Point mutations in a nanobody designed against SR1 protein

Y38 of the target, SR1 protein, is an aromatic strand residue in a site that mixes aliphatic side chains (L35, V40, I57) with charged ones (R29, D37, K39, D43, E58, K59). A 124-residue nanobody modelled against this site was mutated one residue at a time, each design being built on the running best. All structures and outcomes were computed by structure prediction, and none came from an assay.

Target sequence: MLTIKCADCKTKIMKYKKIGRGKVLRCYRDRITRLYDYKVEGDELKCGNCGNVIGDIEKKQVDMNQHSFTYSGHKEKK

Starting binder sequence: QVQLQESGGGLEQAGDSLRLSCAASGLTSRYVEAGWFRQAPGKEREFVAYISWSGGSTYYTNSVKGRFTISRDNAKNTVYLQMNSLKPEDTAVYYCARGLLINGRLSPSYNSYWGQGTQVTVSS

The two are predicted to dock like this:
């Protein structure tokens, strides 16, 4: 389970169940377990506190903007 | 810019039916979900129902399963809540919301857009 935060202001954005090792390139919508301070404007997911663009909202996933967030916690084994 | 407007609330007797509507204007997002929440006096706002952006998935809080049905009309950018077999415990202000949903759960604090609410009162 990962906690994903805005890189600019450290605001908590989501908890995400990352399966497998590697970068968080996408957050699949059915593996997002909690949402916190976020905003949707058009098809952009933004930090709810500062407006930093966290990623692009697609049908089944959020395509993550790699320098816009940090994360902590455990990636889960398959 | 984005505005949500609920309508259809009123005073009903137990066992009656009521249909709520929520029209959105200015909403340009392609893939955001919709939901209904309610707040009774002195209580926290609670989740009632969810519908996915495509309309293919719905979820309900346990106390309304089998009685309430959420639906959407994408051409009118409108979401509905059909409320059947009303009970006094359904008395609340009902709010519609748009945002990202996870596994059928919405937190009231984290939805991007909210309506102003419509009162539903159910007498015994």
């Amino acid at each position: 389970m990962l906690t994903i935060k805005c890189a600019d202001c450290k605001t908590k954005i989501m908890k995400y169940k990352k399966i497998g090792r590697g970068k968080v390139l996408r957050c699949y919508r059915d593996r997002i377990t909690r949402l916190y301070d976020y905003k949707v404007e058009g098809d952009e997911l933004k930090c709810g506190n500062c407006g930093n663009v966290i990623g692009d909202i697609e049908k089944k996933q959020v395509d993550m903007n790699q320098h816009s967030f940090t994360y902590s916690g455990h990636k889960e084994k398959k | 810019q984005v505005q949500l407007q609920e309508s259809g609330g009123g005073l009903e007797q137990a066992g009656d039916s009521l249909r709520l509507s929520c029209a959105a204007s200015g909403l340009t997002s392609r893939y955001v979900e919709a939901g209904w929440f309610r707040q009774a006096p002195g209580k926290e706002r609670e989740f009632v129902a969810y519908i996915s952006w495509s309309g293919g998935s719905t979820y309900y809080t346990n106390s309304v399963k089998g009685r309430f049905t959420i639906s959407r009309d994408n051409a009118k950018n409108t979401v509905y809540l059909q409320m059947n077999s009303l009970k006094p415990e359904d008395t609340a202000v009902y709010y519609c919301a748009r945002g990202l949903l996870i596994n059928g759960r919405l937190s009231p604090s984290y939805n991007s857009y909210w309506g102003q609410g419509t009162q539903v009162t159910v007498s015994s």

Residues are numbered sequentially along each chain, not by an antibody scheme. In the starting model, the binder's CDR1 loop met target R29, V40, G42, D43 and I57 to K59, while CDR2 reached K59. CDR3 lay along the target from I32 to V40 and also touched I57.

(1) Y113T replaced a CDR3 tyrosine whose side chain hydrogen-bonded to the backbone of target V40. Predicted binding improved greatly over the starting design, and this variant became the running best. T113 had no lasting contact with the target, but the nanobody shifted: binder L27 now lay against target E41 and formed a main-chain hydrogen bond with G42, and binder N103 bonded to the backbone of target T33. The gain probably came from this repositioning, which the bulky tyrosine may have hindered.

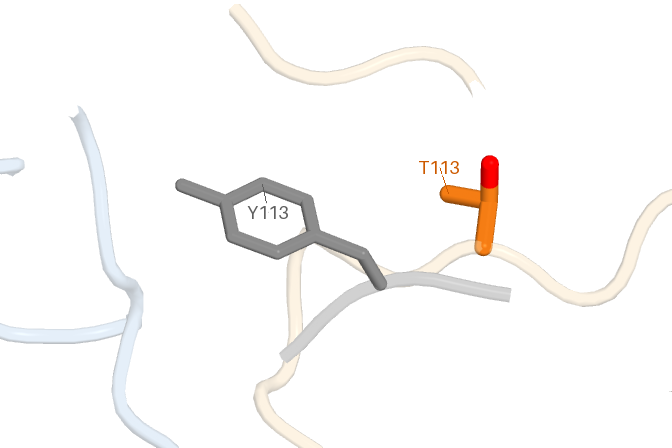
Y113T, with the earlier binder superposed on the new pose, the old side chain gray and the new one orange; target residues, blue in the close-ups, are here too distant to appear. Throughout, dashed lines are the polar contacts of just the one model drawn; the description keeps to bonds found in a majority of the models.

(2) V32A shortened a CDR1 valine that rested on target V40 and I57. If tested, the design would be expected to come out behind the running best, and it was not kept. A32 reached neither residue reliably, although binder S29 gained a hydrogen bond to target D43. A lone methyl group was probably too small to cover this hydrophobic patch.

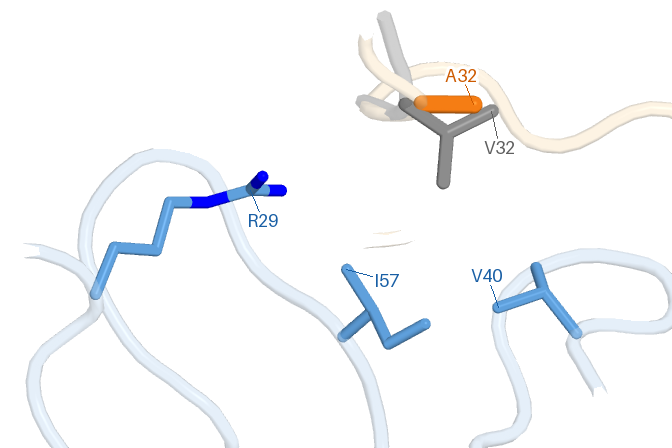
V32A, with target R29, V40 and I57.

(3) Y31K replaced a CDR1 tyrosine that lay across target I57, E58 and K59 and bonded through its backbone to target R29. The variant's affinity was estimated to be far lower than that of the running best. K31 kept the backbone bond, still touched I57 and formed salt bridges with target D43 and E58, but it lost K59. Binder R30 gave up its contacts with D43, including its own salt bridge, while binder S29 gained a hydrogen bond there. The lysine may thus have displaced an existing ion pair while sacrificing the ring's broad packing surface.

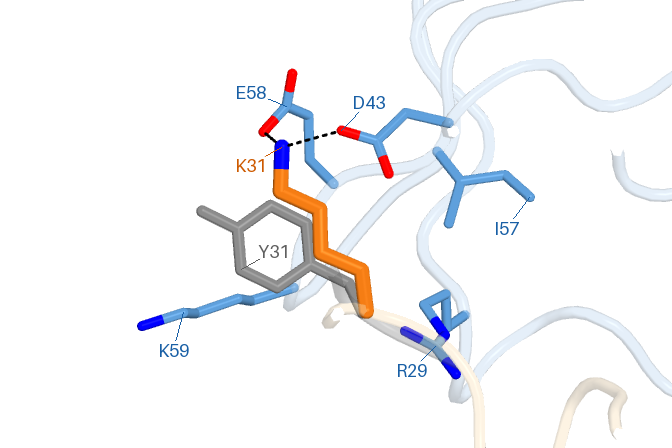
Y31K, with target R29, D43, I57, E58 and K59.

(4) Y110T altered a CDR3 tyrosine that, in the shifted pose, touched target D37, K39 and G48 and paired backbone to backbone with Y38. Owing to this mutation, the complex was predicted to strengthen greatly, and the design, carrying Y113T and Y110T, became the running best. T110 retained the D37 contact and the backbone pairing, and its hydroxyl added a hydrogen bond to the Y38 main chain. Binder L27 settled against target G42, while binder V32 lost target V40. Threonine holds its hydroxyl close to its own backbone, which plausibly suited such a close approach to the target strand.

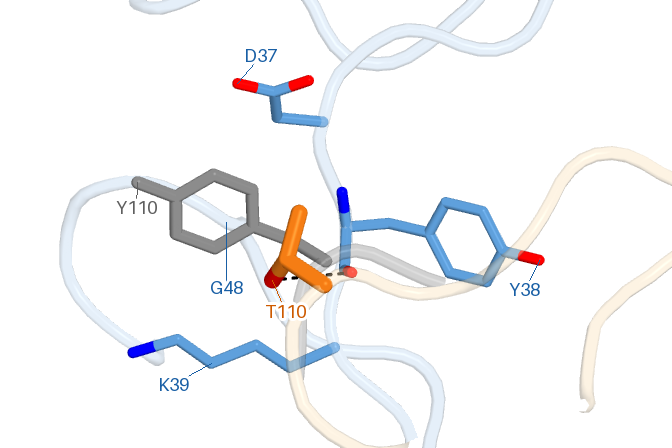
Y110T, with target D37, Y38, K39 and G48.

(5) T110D put a carboxylate in place of that threonine, which touched target D37 and bonded to the Y38 backbone. Modelled binding deteriorated sharply versus the running best. D110 preserved only the main-chain pairing. Binder L27 and N111 lost their packing against target G42 and K39, respectively, though binder V32 regained target V40. A charged aspartate cannot donate a hydrogen bond as threonine does, and it was probably repelled by target D37.

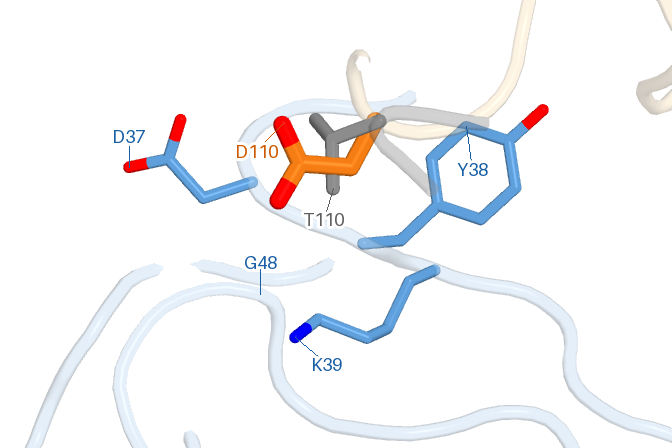
T110D, with target D37, Y38, K39 and G48.

(6) V32N introduced an amide at the CDR1 valine, whose packing partner was now target I57. In a test, this design would be expected to fall far behind the running best. The nanobody could not be placed on the target with confidence, so no new contacts could be assigned. One possible cause was the cost of drawing a polar group out of water and setting it against isoleucine.

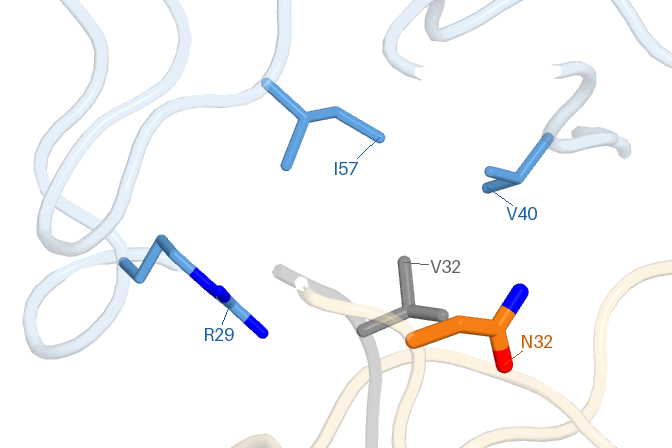
V32N, with target R29, V40 and I57.

(7) S109N enlarged a CDR3 serine that sat against target Y38, K39 and V40, its backbone hydrogen-bonded to Y38. Affinity was estimated to be much lower than that of the running best. N109 only grazed Y38, and binder N111 lost its bond to the target V40 backbone, although binder V32 again touched V40. The larger side chain probably did not fit between loop and strand.

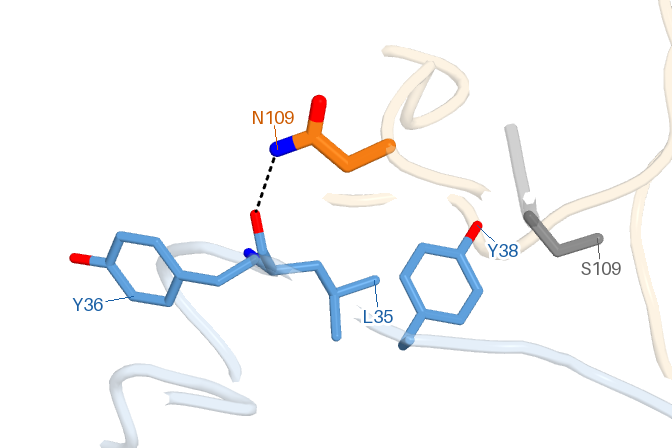
S109N, with the earlier binder superposed on the new pose, beside target L35, Y36 and Y38.

(8) Y31K was made again, now in the presence of T110, at the tyrosine that still covered target I57 to K59 and bonded to R29. With this mutation, the complex was predicted to weaken greatly. This time no reliable binding arrangement emerged, leaving no contacts to interpret. The result on both backgrounds suggested that a positive charge could not replace the ring, even with acidic target residues nearby.

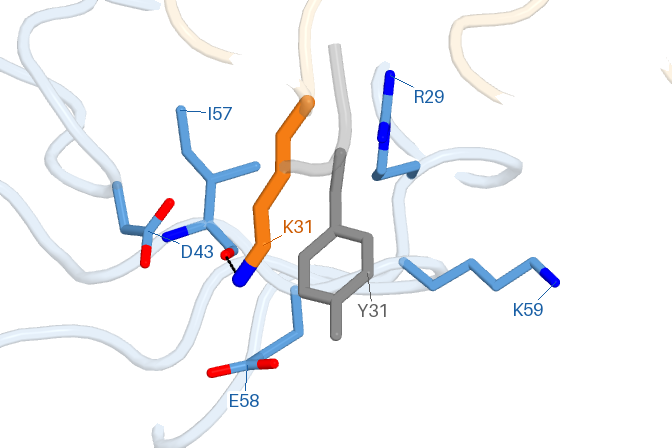
Y31K, with target R29, D43, I57, E58 and K59.

(9) Y31I exchanged the same ring, lying over target I57, E58 and K59, for a branched aliphatic side chain. Computed binding deteriorated severely versus the running best. The nanobody's position was again uncertain. Hydrophobicity alone appeared insufficient, perhaps because isoleucine lacks the reach and flat face needed to span this stretch of the target.

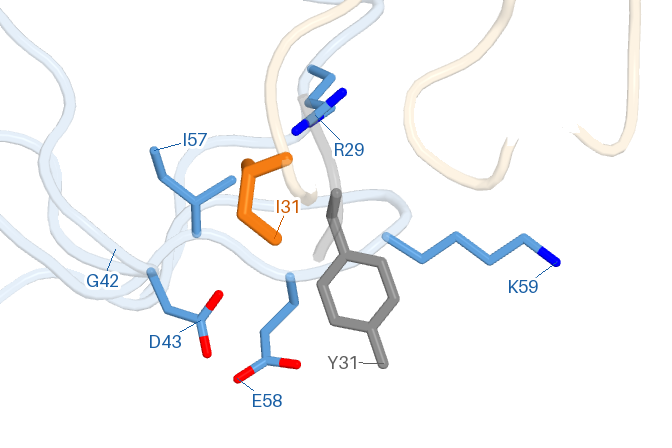
Y31I, with target R29, G42, D43 and I57 to K59.

(10) S109T added a methyl group to the CDR3 serine nestled against target Y38, K39 and V40. If tested, the design would be expected to trail the running best. T109 still touched Y38 and V40, but lost K39 and the backbone hydrogen bond to Y38. Since the hydroxyl was retained, the likelier cause was added bulk next to the main chain.

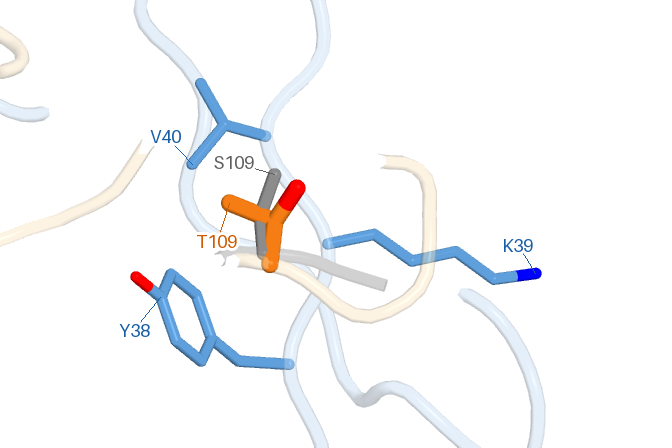
S109T, with target Y38, K39 and V40.

(11) V32Q placed a longer, polar side chain at the CDR1 valine that contacted target I57. The variant's estimated affinity was far below that of the running best. Q32 touched target V40 instead of I57, binder S109 lost its own V40 contact, and binder S29 bonded to target D43. Together with the alanine and asparagine designs, this suggested a need for a nonpolar side chain of about valine's size.

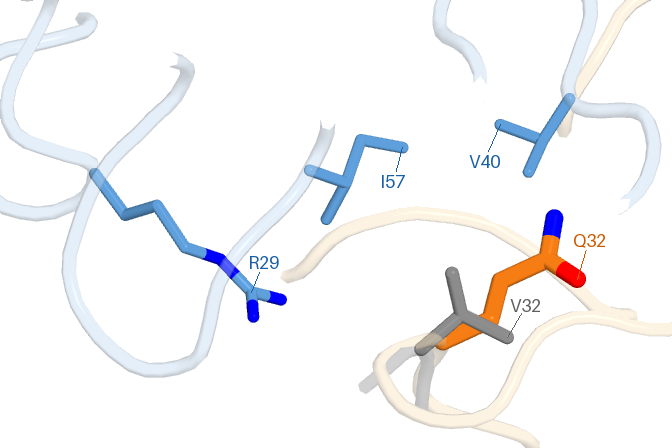
V32Q, with target R29, V40 and I57.

(12) S109A removed the hydroxyl from the serine lying against target Y38, K39 and V40. With this mutation, the complex was predicted to remain about as stable as before, and the running best kept its serine. A109 preserved the backbone bond to Y38 and the packing against Y38 and V40. Its K39 contact lapsed, as did the packing of binder L27 against target G42. Small size therefore seemed to matter more here than the hydroxyl.

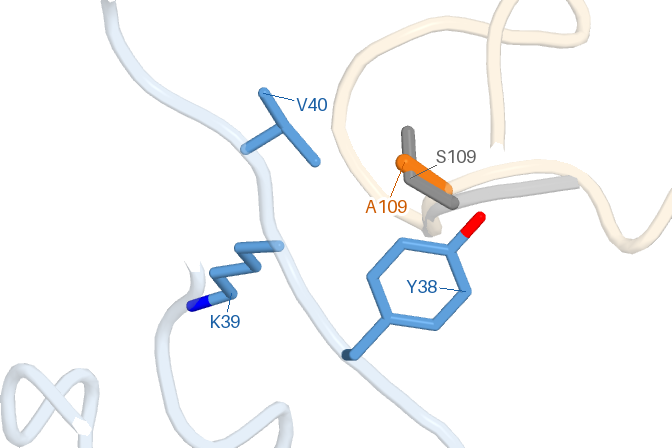
S109A, with target Y38, K39 and V40.

(13) T28S trimmed a CDR1 threonine that only brushed target G42. Predicted binding held roughly steady versus the running best, and the mutation was not carried forward. S28 made marginal contact with target G42 and D43, consistent with a peripheral position. Binder L27 lost its packing against target E41 and its main-chain bond with G42, and the contacts did not explain why this cost so little.

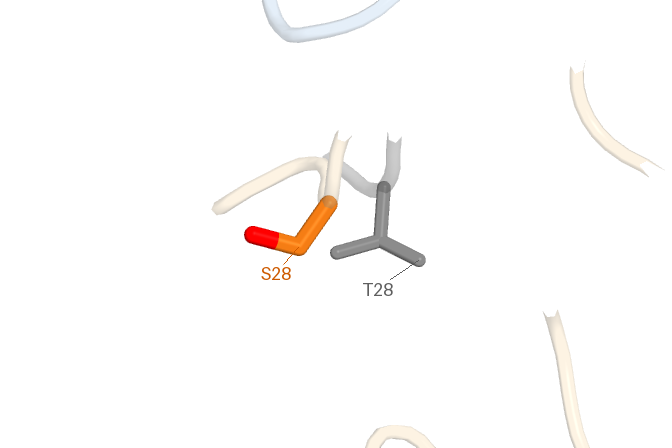
T28S, with no target residue near enough to be drawn.

(14) N111Y replaced a CDR3 asparagine that leaned on target K39 and hydrogen-bonded to the V40 backbone. Put to a test, the design would be expected to finish behind the running best. Y111 lost both interactions and merely skimmed target Y38. Binder I102 came away from target T33 and L35, and binder L27 no longer packed against target G42. Binder S29, W53 and L100 gained contacts with target D43, K59 and R29, respectively, but these apparently did not offset the loosening of CDR3 along the target strands.

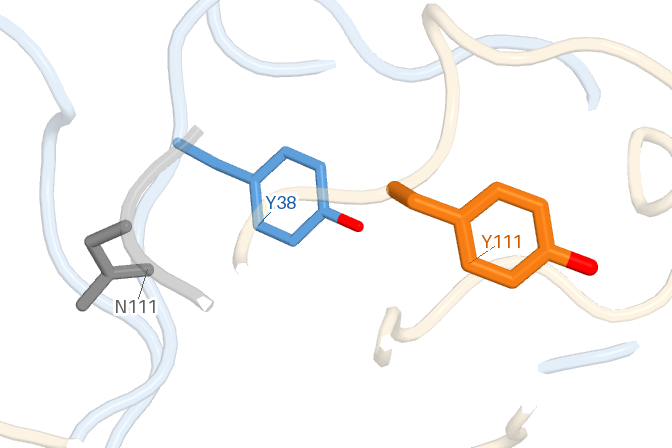
N111Y, with the earlier binder superposed on the new pose, beside target Y38.

(15) T110F returned an aromatic ring to the position where threonine touched target D37 and bonded to the Y38 backbone. The variant's affinity was estimated to be lower than that of the running best. F110 lay against target D37 and K39 and kept the main-chain pairing, but offered no side-chain hydrogen bond, and binder L27 lost its packing against target G42. As with the original tyrosine, wider packing seemed to be worth less than a short, well-placed hydroxyl.

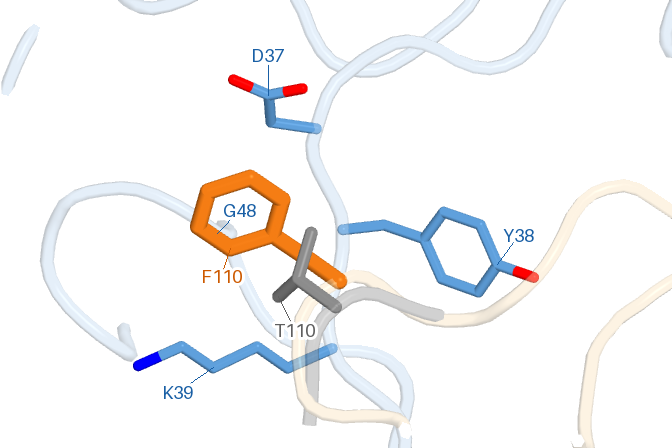
T110F, with target D37, Y38, K39 and G48.

(16) L100E introduced a charge at a CDR3 leucine that sat among target L35, Y38 and I57 and bonded through its backbone to Y38. Owing to this mutation, the modelled complex weakened greatly. No dependable pose was obtained. The leucine's surroundings suggested a reason, since burying a carboxylate among largely nonpolar side chains removes its water without supplying a countercharge.

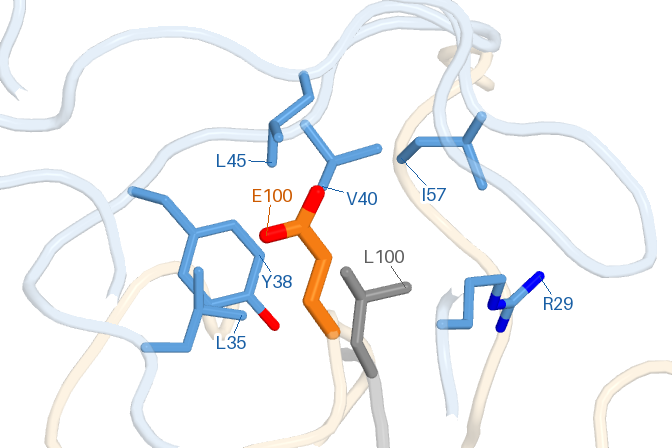
L100E, with the variant superposed on the earlier design's pose, beside target R29, L35, Y38, V40, L45 and I57.

(17) N111G removed the CDR3 side chain that contacted target K39 and bonded to the V40 backbone. Predicted binding deteriorated steeply versus the running best. G111 scarcely reached K39, and binder L27 lost its packing against target E41 and G42. Binder S109 picked up a bond to the V40 backbone, and binder T110 exchanged packing for a hydrogen bond at target D37. With tyrosine also disfavored, asparagine's combination of moderate size and hydrogen bonding appeared important, and glycine may additionally have made the loop too flexible.

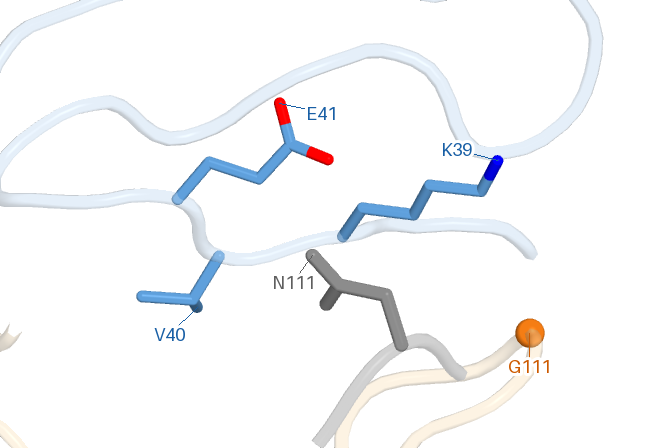
N111G, with target K39, V40 and E41.

(18) S109R put a long, cationic side chain at the serine adjoining target Y38, K39 and V40. If tested, the design would be expected to come out far behind the running best. R109 made no persistent contact, and neighboring binder T110 lost both its packing against target D37 and its hydrogen bonding to Y38. Arginine's bulk, perhaps aided by repulsion from target K39, probably lifted this segment off the strand.

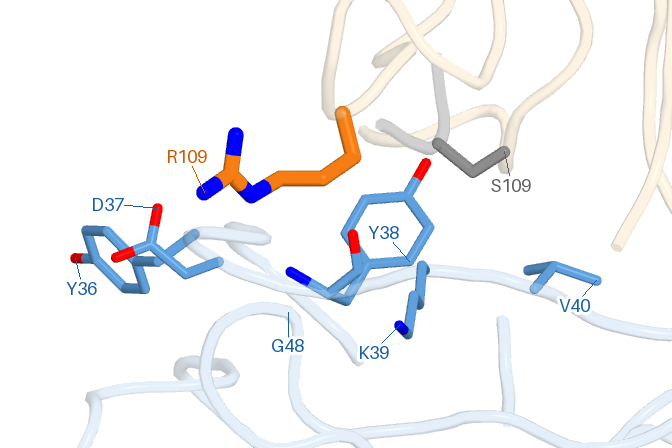
S109R, with target Y36 to V40 and G48.

(19) W53S replaced the CDR2 tryptophan that lay against target K59. The variant's affinity was estimated to be far lower than that of the running best. S53 had no stable contact, and the losses spread: binder L27 left target E41, binder S109 left target V40, and binder N103 lost its bond to the target T33 backbone. An indole ring is a good partner for a lysine side chain, and here it may have steadied the whole pose.

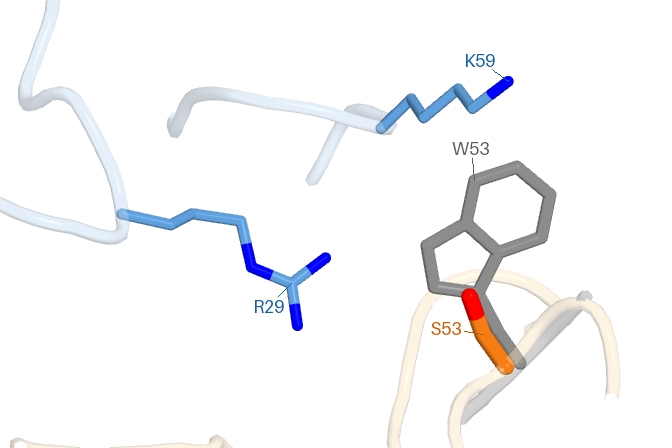
W53S, with target R29 and K59.

The best design overall was design 4, carrying Y113T and Y110T. It was predicted to bind far better than the starting nanobody, and its interface was modelled with confidence.

Final binder sequence: QVQLQESGGGLEQAGDSLRLSCAASGLTSRYVEAGWFRQAPGKEREFVAYISWSGGSTYYTNSVKGRFTISRDNAKNTVYLQMNSLKPEDTAVYYCARGLLINGRLSPSTNSTWGQGTQVTVSS

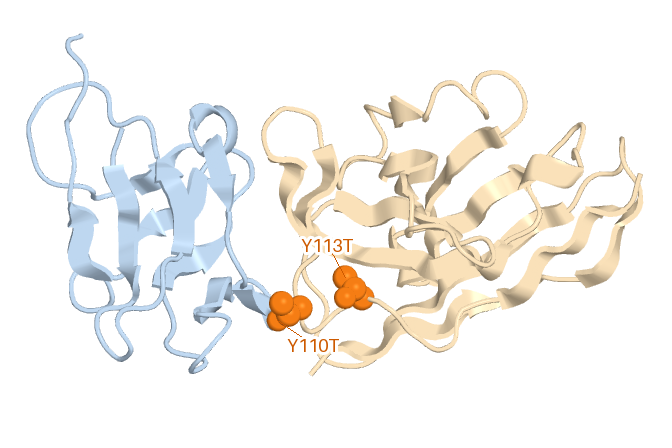
The final complex, with the target pale blue, the binder pale orange and the side chains changed by Y110T and Y113T as orange spheres.

The predictions favored a CDR3 that lay close along target D37 to V40 and hydrogen-bonded to that strand's backbone. On the binder, this meant a very small residue at 109 (serine or alanine), threonine at 110 and asparagine at 111. Threonine was also preferred to tyrosine at 113, apparently for the pose it allowed. The target's nonpolar surface around L35, Y38 and I57 was best served by binder L100 and V32, and the stretch from I57 to K59 by the aromatic rings of binder Y31 and W53. Binder R30 and E33 formed salt bridges with target D43 and R29, respectively, and binder I102 covered target I32 to L35, but these positions were not varied.

The predictions disfavored bulk at binder position 109, a ring or a negative charge at 110, and glycine or tyrosine at 111. They also went against a negative charge at 100, a smaller or polar residue at 32, and loss of the ring at 31 or 53, even when lysine at 31 offered new salt bridges in exchange.